Reading substitutions at the surface of a peptide methionine sulfoxide reductase

The target is peptide methionine sulfoxide reductase from Nocardioides, and the binder is a small designed protein.

Target sequence: MSGPDAVAALLARVPEGWSQASYDGRRWSVTRTTRAGGRSASVYAEALDGSAVVSTNAYALGEGWVLKPCEMPLAVVVDFLAGVETRPDPDRAPTGPD

Starting binder sequence: NPGDEEEVVVVIRPEELREVLRRDYREYRGARRVRILVIVRLRSGEVVELIFPNRFVKRDLREEDGLYRMVRRHLEDVVERIVRIEIIVTARR

Predicted starting complex, target first:
Amino acid sequence: MSGPDAVAALLARVPEGWSQASYDGRRWSVTRTTRAGGRSASVYAEALDGSAVVSTNAYALGEGWVLKPCEMPLAVVVDFLAGVETRPDPDRAPTGPD
Amino acid sequence: NPGDEEEVVVVIRPEELREVLRRDYREYRGARRVRILVIVRLRSGEVVELIFPNRFVKRDLREEDGLYRMVRRHLEDVVERIVRIEIIVTARR
Repeated sequence: MSGPDAVAALLARVPEGWSQASYDGRRWSVTRTTRAGGRSASVYAEALDGSAVVSTNAYALGEGWVLKPCEMPLAVVVDFLAGVETRPDPDRAPTGPD
Repeated sequence: NPGDEEEVVVVIRPEELREVLRRDYREYRGARRVRILVIVRLRSGEVVELIFPNRFVKRDLREEDGLYRMVRRHLEDVVERIVRIEIIVTARR
């Protein structure tokens, strides 16, 4: 995978927990779950019309994040993470921008 | 809307997973989705936690060694062992 900043930046586009989102002209339910003290993450998304699912794991080892899709092409996951538009949860973002 | 959802987590040992998955989850009435959390220790000593939607892994988990193969597709040759499995059942209210 590309450098750790790229995967981390993609993951950062999805707030922790559940979010409503828009992507590819559809409404989505997106859930990000962070575990293992912040070194593992999962993103699971469903289009609300039932037409599509995006699912991926990610983990950080050493200096890098690795993105591991669940039985789908990497491009599907990358395009989703790069294009999804979520609304940040104010209660979850205690600091300003990066 | 997840305000309309409840999660129930069932912790199982790896050897129990095949029997649980042979059932079609009818015992989890109202389930919207079932996900499998796999907690894995790596040869480095680090722990990673992976979540798989049941729809993507159900066949592999029913076959002999299927769980291990699924985990290795994710983590390649660095896996030491599977430590714990949780079945996460989400139901609508």

Every structure, contact and outcome described here was computed by a prediction model, and none of it was measured in a laboratory.

The first mutant carried E49→P, in strand 3 of the binder. In the starting design, E49 lay against the target's R35 and A36, paired its negative charge with the positive charge of R35, and made a hydrogen bond through its own backbone to S40. The mutant was expected to be a much weaker binder, so the starting design remained the working design. No reliable placement was predicted for P49, so its new contacts cannot be described. A likely reason for the drop is that proline carries no charge to pair with R35 and fits poorly within a strand.

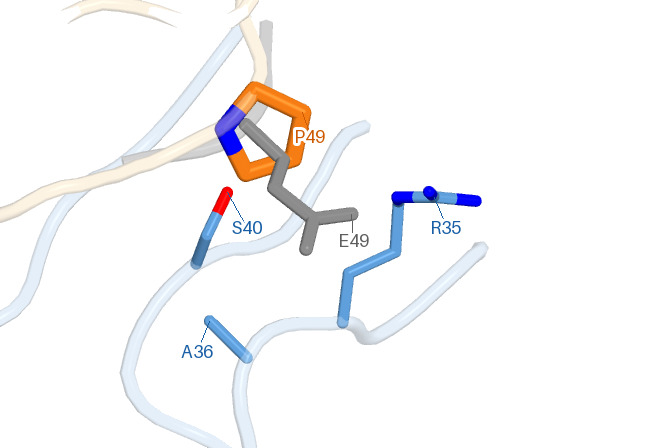
Close-up of E49→P, with the old side chain in gray, the new one in orange and the target's R35, A36 and S40 in blue. Only one of the repeated predictions is pictured each time, with dashes for its possible hydrogen bonds; only those that persist from model to model count as bonds in the text.

The second mutant carried I51→D, two residues further along the same strand. I51 rested on the target's T33 and S42, and its backbone made a hydrogen bond to N57. This substitution was expected to hurt binding badly, and the working design did not change. The model gave no dependable position for D51. Aspartate is smaller than isoleucine and charged, so the probable cost was the loss of a bulky, greasy side chain from this contact.

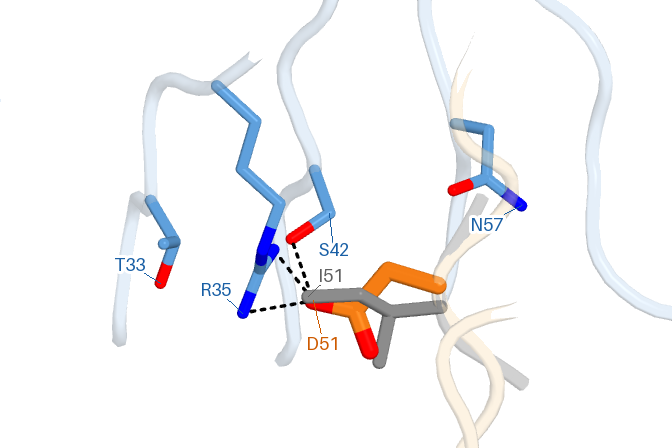
Close-up of I51→D, with the target's T33, R35, S42 and N57.

The third mutant returned to position 49 with E49→D. The old residue was the same glutamate, touching R35 and A36, with its salt bridge to R35 and its backbone hydrogen bond to S40. Aspartate keeps the negative charge on a shorter side chain. The mutant ranked worse, though the drop was not as severe as with proline, and E49 stayed in the working design. The placement of D49 was too uncertain to read contacts from. The shorter reach may have made the charge less useful against R35.

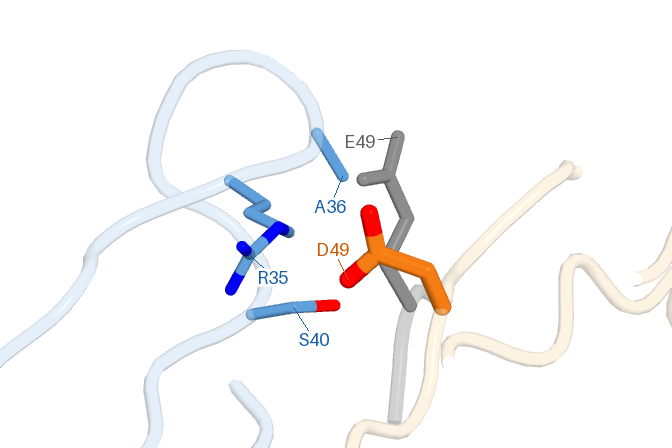
Close-up of E49→D, with the target's R35, A36 and S40.

Next came R32→G, in strand 2 of the binder. R32 had no lasting contact with the target in the working design. The predicted effect was negative, and R32 was kept. G32 could not be placed with confidence either. With no direct contact to lose, the interface does not explain the result. Glycine is far more flexible than arginine, so a less stable strand is one possibility.

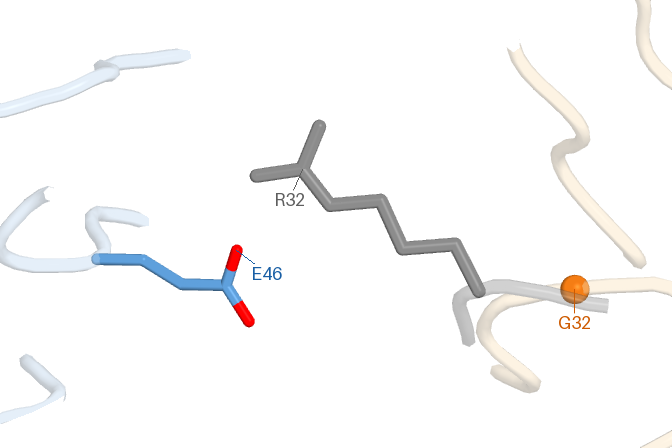
Close-up of R32→G, with the variant laid onto the earlier design's pose and the target's E46 shown.

The fifth mutant carried H74→N, in helix 3. H74 made a hydrogen bond to the target's N57, another through its side chain to the backbone of K68, and a third through its own backbone to Y59. It also lay against N57, K68 and C70. This mutant was expected to be a far stronger binder, and it became the new working design, with N74 carried forward.

N74 was predicted to make a hydrogen bond to E71 and a backbone hydrogen bond to K68. Elsewhere, the binder's L42 and L50 came to rest on Y59, while P2 lost its contact with W18, L37 lost its contact with the target's R35, and E49 lost its salt bridge to that same R35. The binder's own R35 also came near the target's R35, an unfavorable pairing of like charges. Asparagine is smaller than histidine yet still polar, which may have let the helix sit differently, but this mixture of gains and losses does not clearly account for so large a gain.

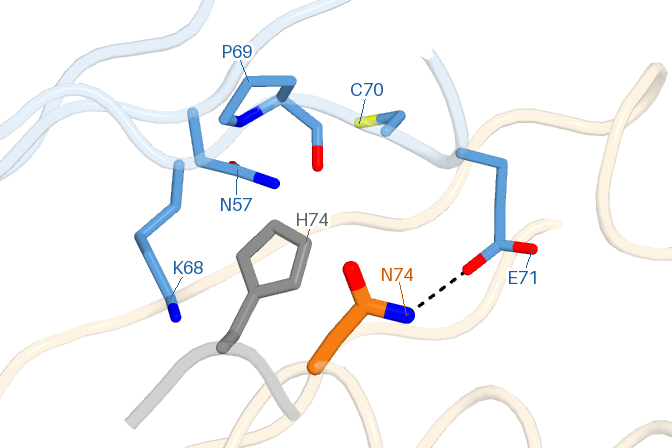
Close-up of H74→N, with the target's N57, K68, P69, C70 and E71.

The following mutant added F56→I to that design, in helix 2. F56 covered a broad patch of the target made up of V53, S55, C70, E71 and M72. The substitution ranked far lower, and F56 was retained. No trustworthy pose emerged for I56. Isoleucine is greasy but lacks phenylalanine's flat aromatic ring, so it probably could not cover the same mixed patch.

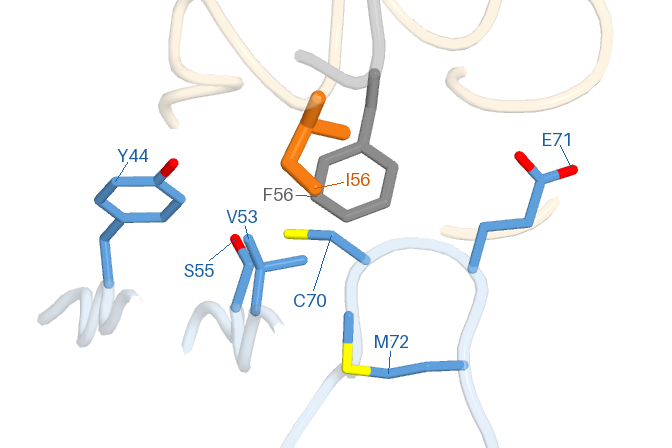
Close-up of F56→I, with the target's Y44, V53, S55, C70, E71 and M72.

One residue earlier in helix 2, the next mutant carried R55→L. R55 rested on the target's V53. The mutant was expected to be a much weaker binder, and the arginine stayed. L55 had no well-defined predicted position. Leucine might seem a natural partner for a valine, so that contact alone does not explain the loss. The removal of a positive charge may be what mattered.

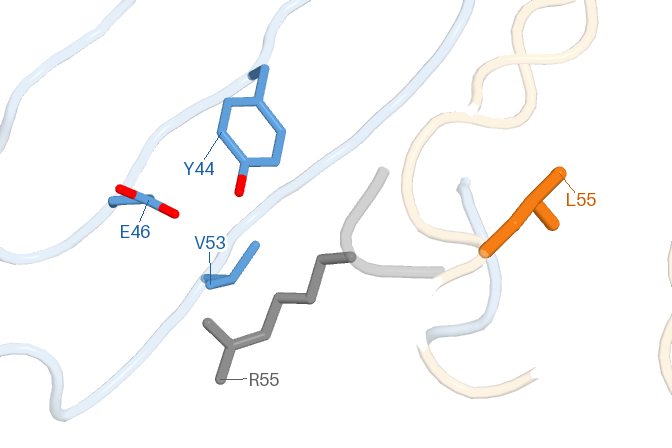
Close-up of R55→L, with the variant laid onto the earlier design's pose and the target's Y44, E46 and V53 shown.

The eighth mutant carried M70→R, in helix 3. M70 lay against the target's E71. Arginine brings a positive charge towards that glutamate, which on paper looks like an attractive pairing. Even so, the predicted effect was strongly negative, and M70 remained. The model could not settle on a location for R70, and the known contacts do not explain the result. The lesson is a modest one: opposite charges on nearby residues do not guarantee a useful salt bridge.

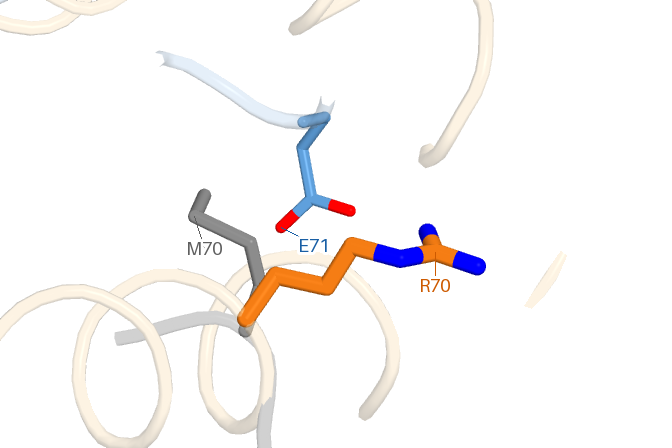
Close-up of M70→R, with the target's E71.

The ninth mutant carried V79→W, in a loop of the binder. V79 had no lasting contact with the target. The mutant ranked far higher than the working design and replaced it, so W79 was carried forward alongside N74.

W79 made no lasting contact with the target either. The visible changes lay elsewhere. L37 again rested on the target's R35, and E49 recovered its salt bridge to R35 and added a side-chain hydrogen bond to the backbone of A36. The binder's R35 no longer sat close to the target's R35. In exchange, L42 lost its contact with Y59 and R59 lost its contact with E71. Tryptophan is much larger than valine, so it may have acted indirectly by steadying the binder itself, but the contacts cannot confirm this.

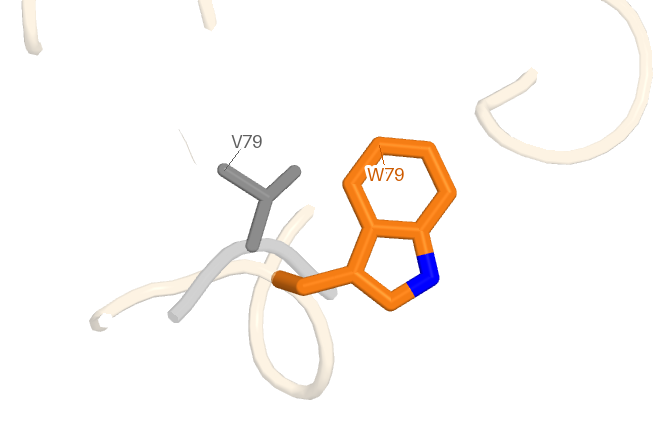
Close-up of V79→W, where no target residue is close enough to be drawn.

The next mutant carried L75→F, in helix 3. L75 only grazed the target's Y59. The substitution was expected to hurt, and L75 was kept. F75 still made no more than a light touch on Y59. The differences appeared in strand 3, where E49 lost its salt bridge to R35 and I51 lost its contacts with T33 and S42. The larger phenylalanine may have disturbed the way the binder sat, though this is only an inference.

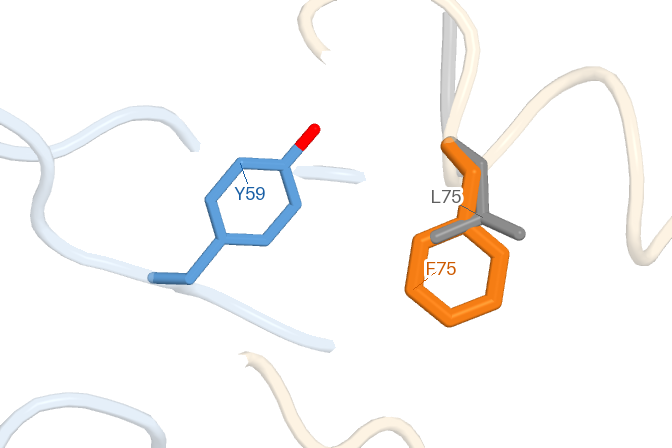
Close-up of L75→F, with the target's Y59.

Position 51 came up again with I51→Y. In the current working design, I51 rested on T33, R35 and S42 and kept its backbone hydrogen bond to N57. The mutant ranked about level with the working design and was not carried forward. Y51 still lay against R35 and S42 and kept the backbone hydrogen bond, but its contact with T33 disappeared, as did L37's contact with R35. Tyrosine is large and uncharged, so it could probably fill much of the role isoleucine had played.

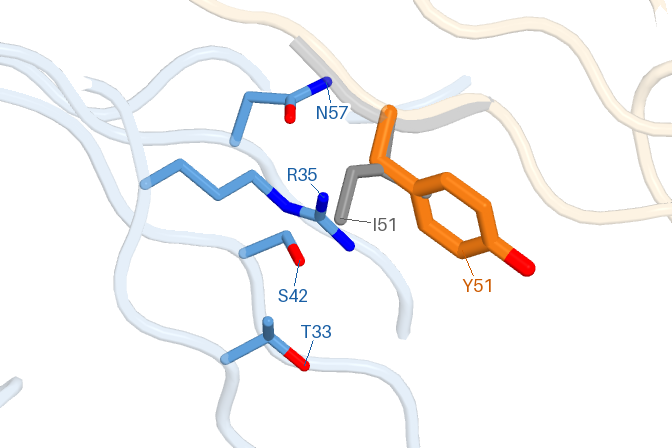
Close-up of I51→Y, with the target's T33, R35, S42 and N57.

Next to it, the twelfth mutant carried F52→Y, which adds a single hydroxyl group to the ring. F52 had been in slight contact with the target's N57 and C70. This mutant was expected to be a weaker binder, and F52 stayed. Y52 lay more firmly against C70, and the binder's V47 gained a contact with A36. However, N74 lost its hydrogen bonds to N57 and to the backbone of P69, and D77 lost its contact with K68. The added polar group may have shifted the neighboring contacts, and a closer fit at one residue did not make up for that.

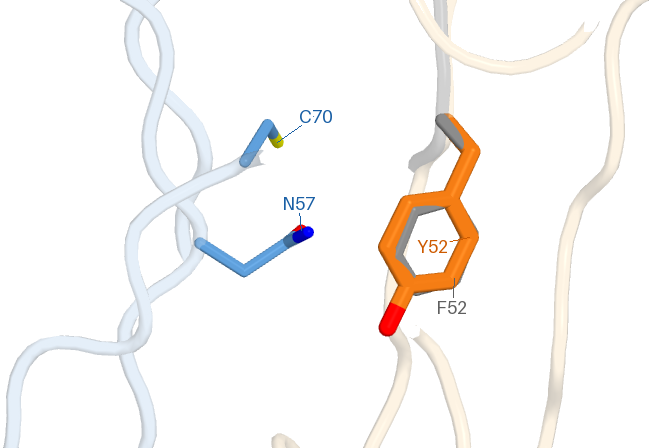
Close-up of F52→Y, with the target's N57 and C70.

In helix 2, the next mutant carried R59→Q. R59 formed a salt bridge with the target's E71. The predicted effect was close to neutral, and the working design kept its arginine. Q59 merely brushed E71. Glutamine is polar but uncharged, so the salt bridge was gone, yet its loss appeared to cost little. That suggests this particular charge pair contributed little to the predicted binding.

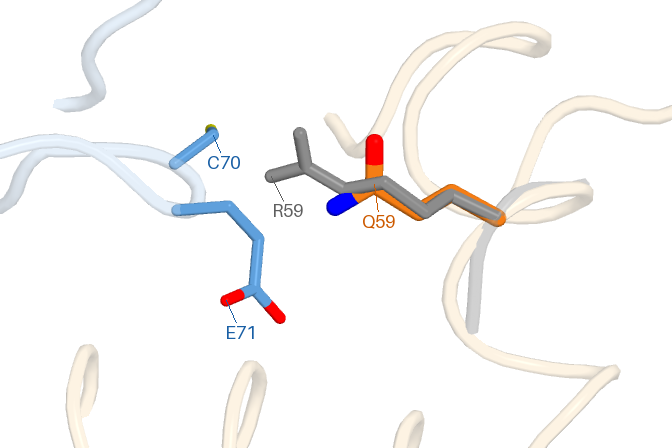
Close-up of R59→Q, with the target's C70 and E71.

The fourteenth mutant carried L50→N, in strand 3. L50 rested on the target's N57 and Y59. The mutant ranked worse, and L50 was retained. N50 touched the same two residues, but E49 lost its salt bridge to R35 and I51 lost its contacts with T33 and S42. Asparagine is more polar than leucine and less greasy, so it was probably a poorer partner for the ring of Y59, even with the contact preserved.

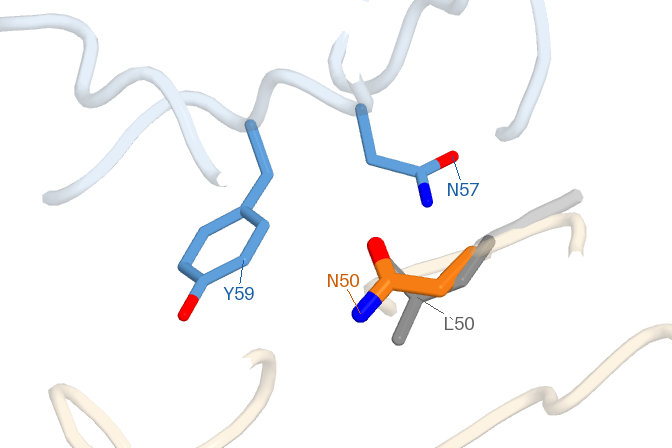
Close-up of L50→N, with the target's N57 and Y59.

Another helix 3 mutant carried R73→Q. R73 made only marginal contact with the target's K68. The outcome was roughly unchanged, and R73 stayed in place. Q73 touched K68 just as lightly, while the binder's E76 lost its salt bridge to K68. Since arginine and lysine are both positively charged, R73 had little to gain from K68, which fits the small effect of removing its charge.

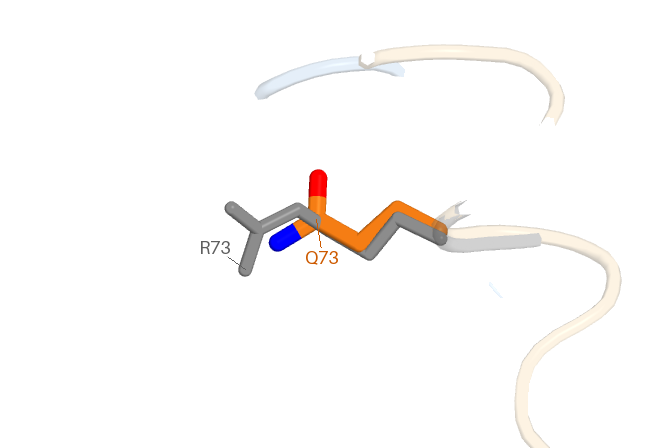
Close-up of R73→Q, where no target residue is close enough to be drawn.

The sixteenth mutant carried F56→Q, at the position where isoleucine had been tried. F56 still covered V53, S55, C70, E71 and M72. This time the ranking hardly moved, and the working design was left as it was. Q56 rested on S55 and made a side-chain hydrogen bond to the backbone of C70. The binder's F52 and M70 both gained contact with C70, while E49 lost its hydrogen bond to the backbone of A36 and the binder's R35 again came near the target's R35. Glutamine gave up the aromatic ring but could form a hydrogen bond, which isoleucine's side chain cannot do, and that may have offset the lost coverage.

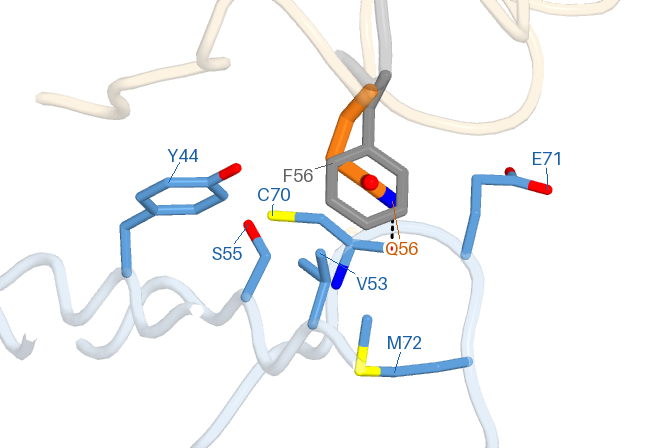
Close-up of F56→Q, with the target's Y44, V53, S55, C70, E71 and M72.

The best design overall was therefore the one carrying H74→N and V79→W together, and it was expected to be a far stronger binder than the starting design.

Final binder sequence: NPGDEEEVVVVIRPEELREVLRRDYREYRGARRVRILVIVRLRSGEVVELIFPNRFVKRDLREEDGLYRMVRRNLEDVWERIVRIEIIVTARR

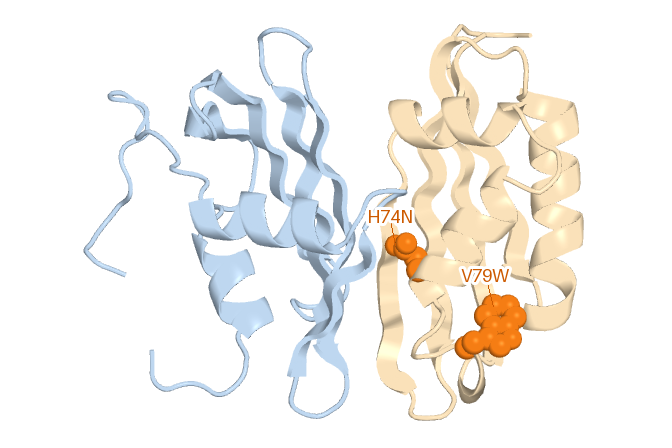
The whole final complex, with the target in pale blue, the binder in pale orange, and the side chains that differ from the start, N74 and W79, as orange spheres.

Taken together, the predictions favor a binder that lays strand 3 along the target's exposed strand residues and sets helices 2 and 3 against the region from C70 to M72. At position 49 they favor glutamate, whose charge faces the target's R35; aspartate ranked worse and proline far worse. Position 51 favors a large uncharged side chain, since isoleucine and tyrosine ranked alike while aspartate fared very badly. Positions 50 and 52 favored leucine and phenylalanine over the more polar asparagine and tyrosine.

In the helices, position 55 favored arginine over leucine, and position 70 favored methionine over arginine. Position 56 accepted phenylalanine or glutamine but not isoleucine, so it seems to need either broad aromatic coverage or a hydrogen bond. Position 74 favored asparagine over histidine, and position 75 favored leucine over phenylalanine. Positions 59 and 73 tolerated glutamine in place of arginine, which leaves them open to further change.

Residues away from the target also deserve attention. Tryptophan at 79 was strongly favored and glycine at 32 was disfavored, although neither position had a lasting contact. Other predicted contacts, such as E46 with the target's R39, V48 with Y59 and D77 with K68, were never tested by substitution at those binder positions, so their importance remains open.

The predictions advise against placing a negative charge at position 51, breaking strand 3 with proline at 49, or assuming that a new charge near E71 will help. They also caution against judging a substitution only by the contacts it makes itself, because several of the changes in rank came with shifts elsewhere in the interface.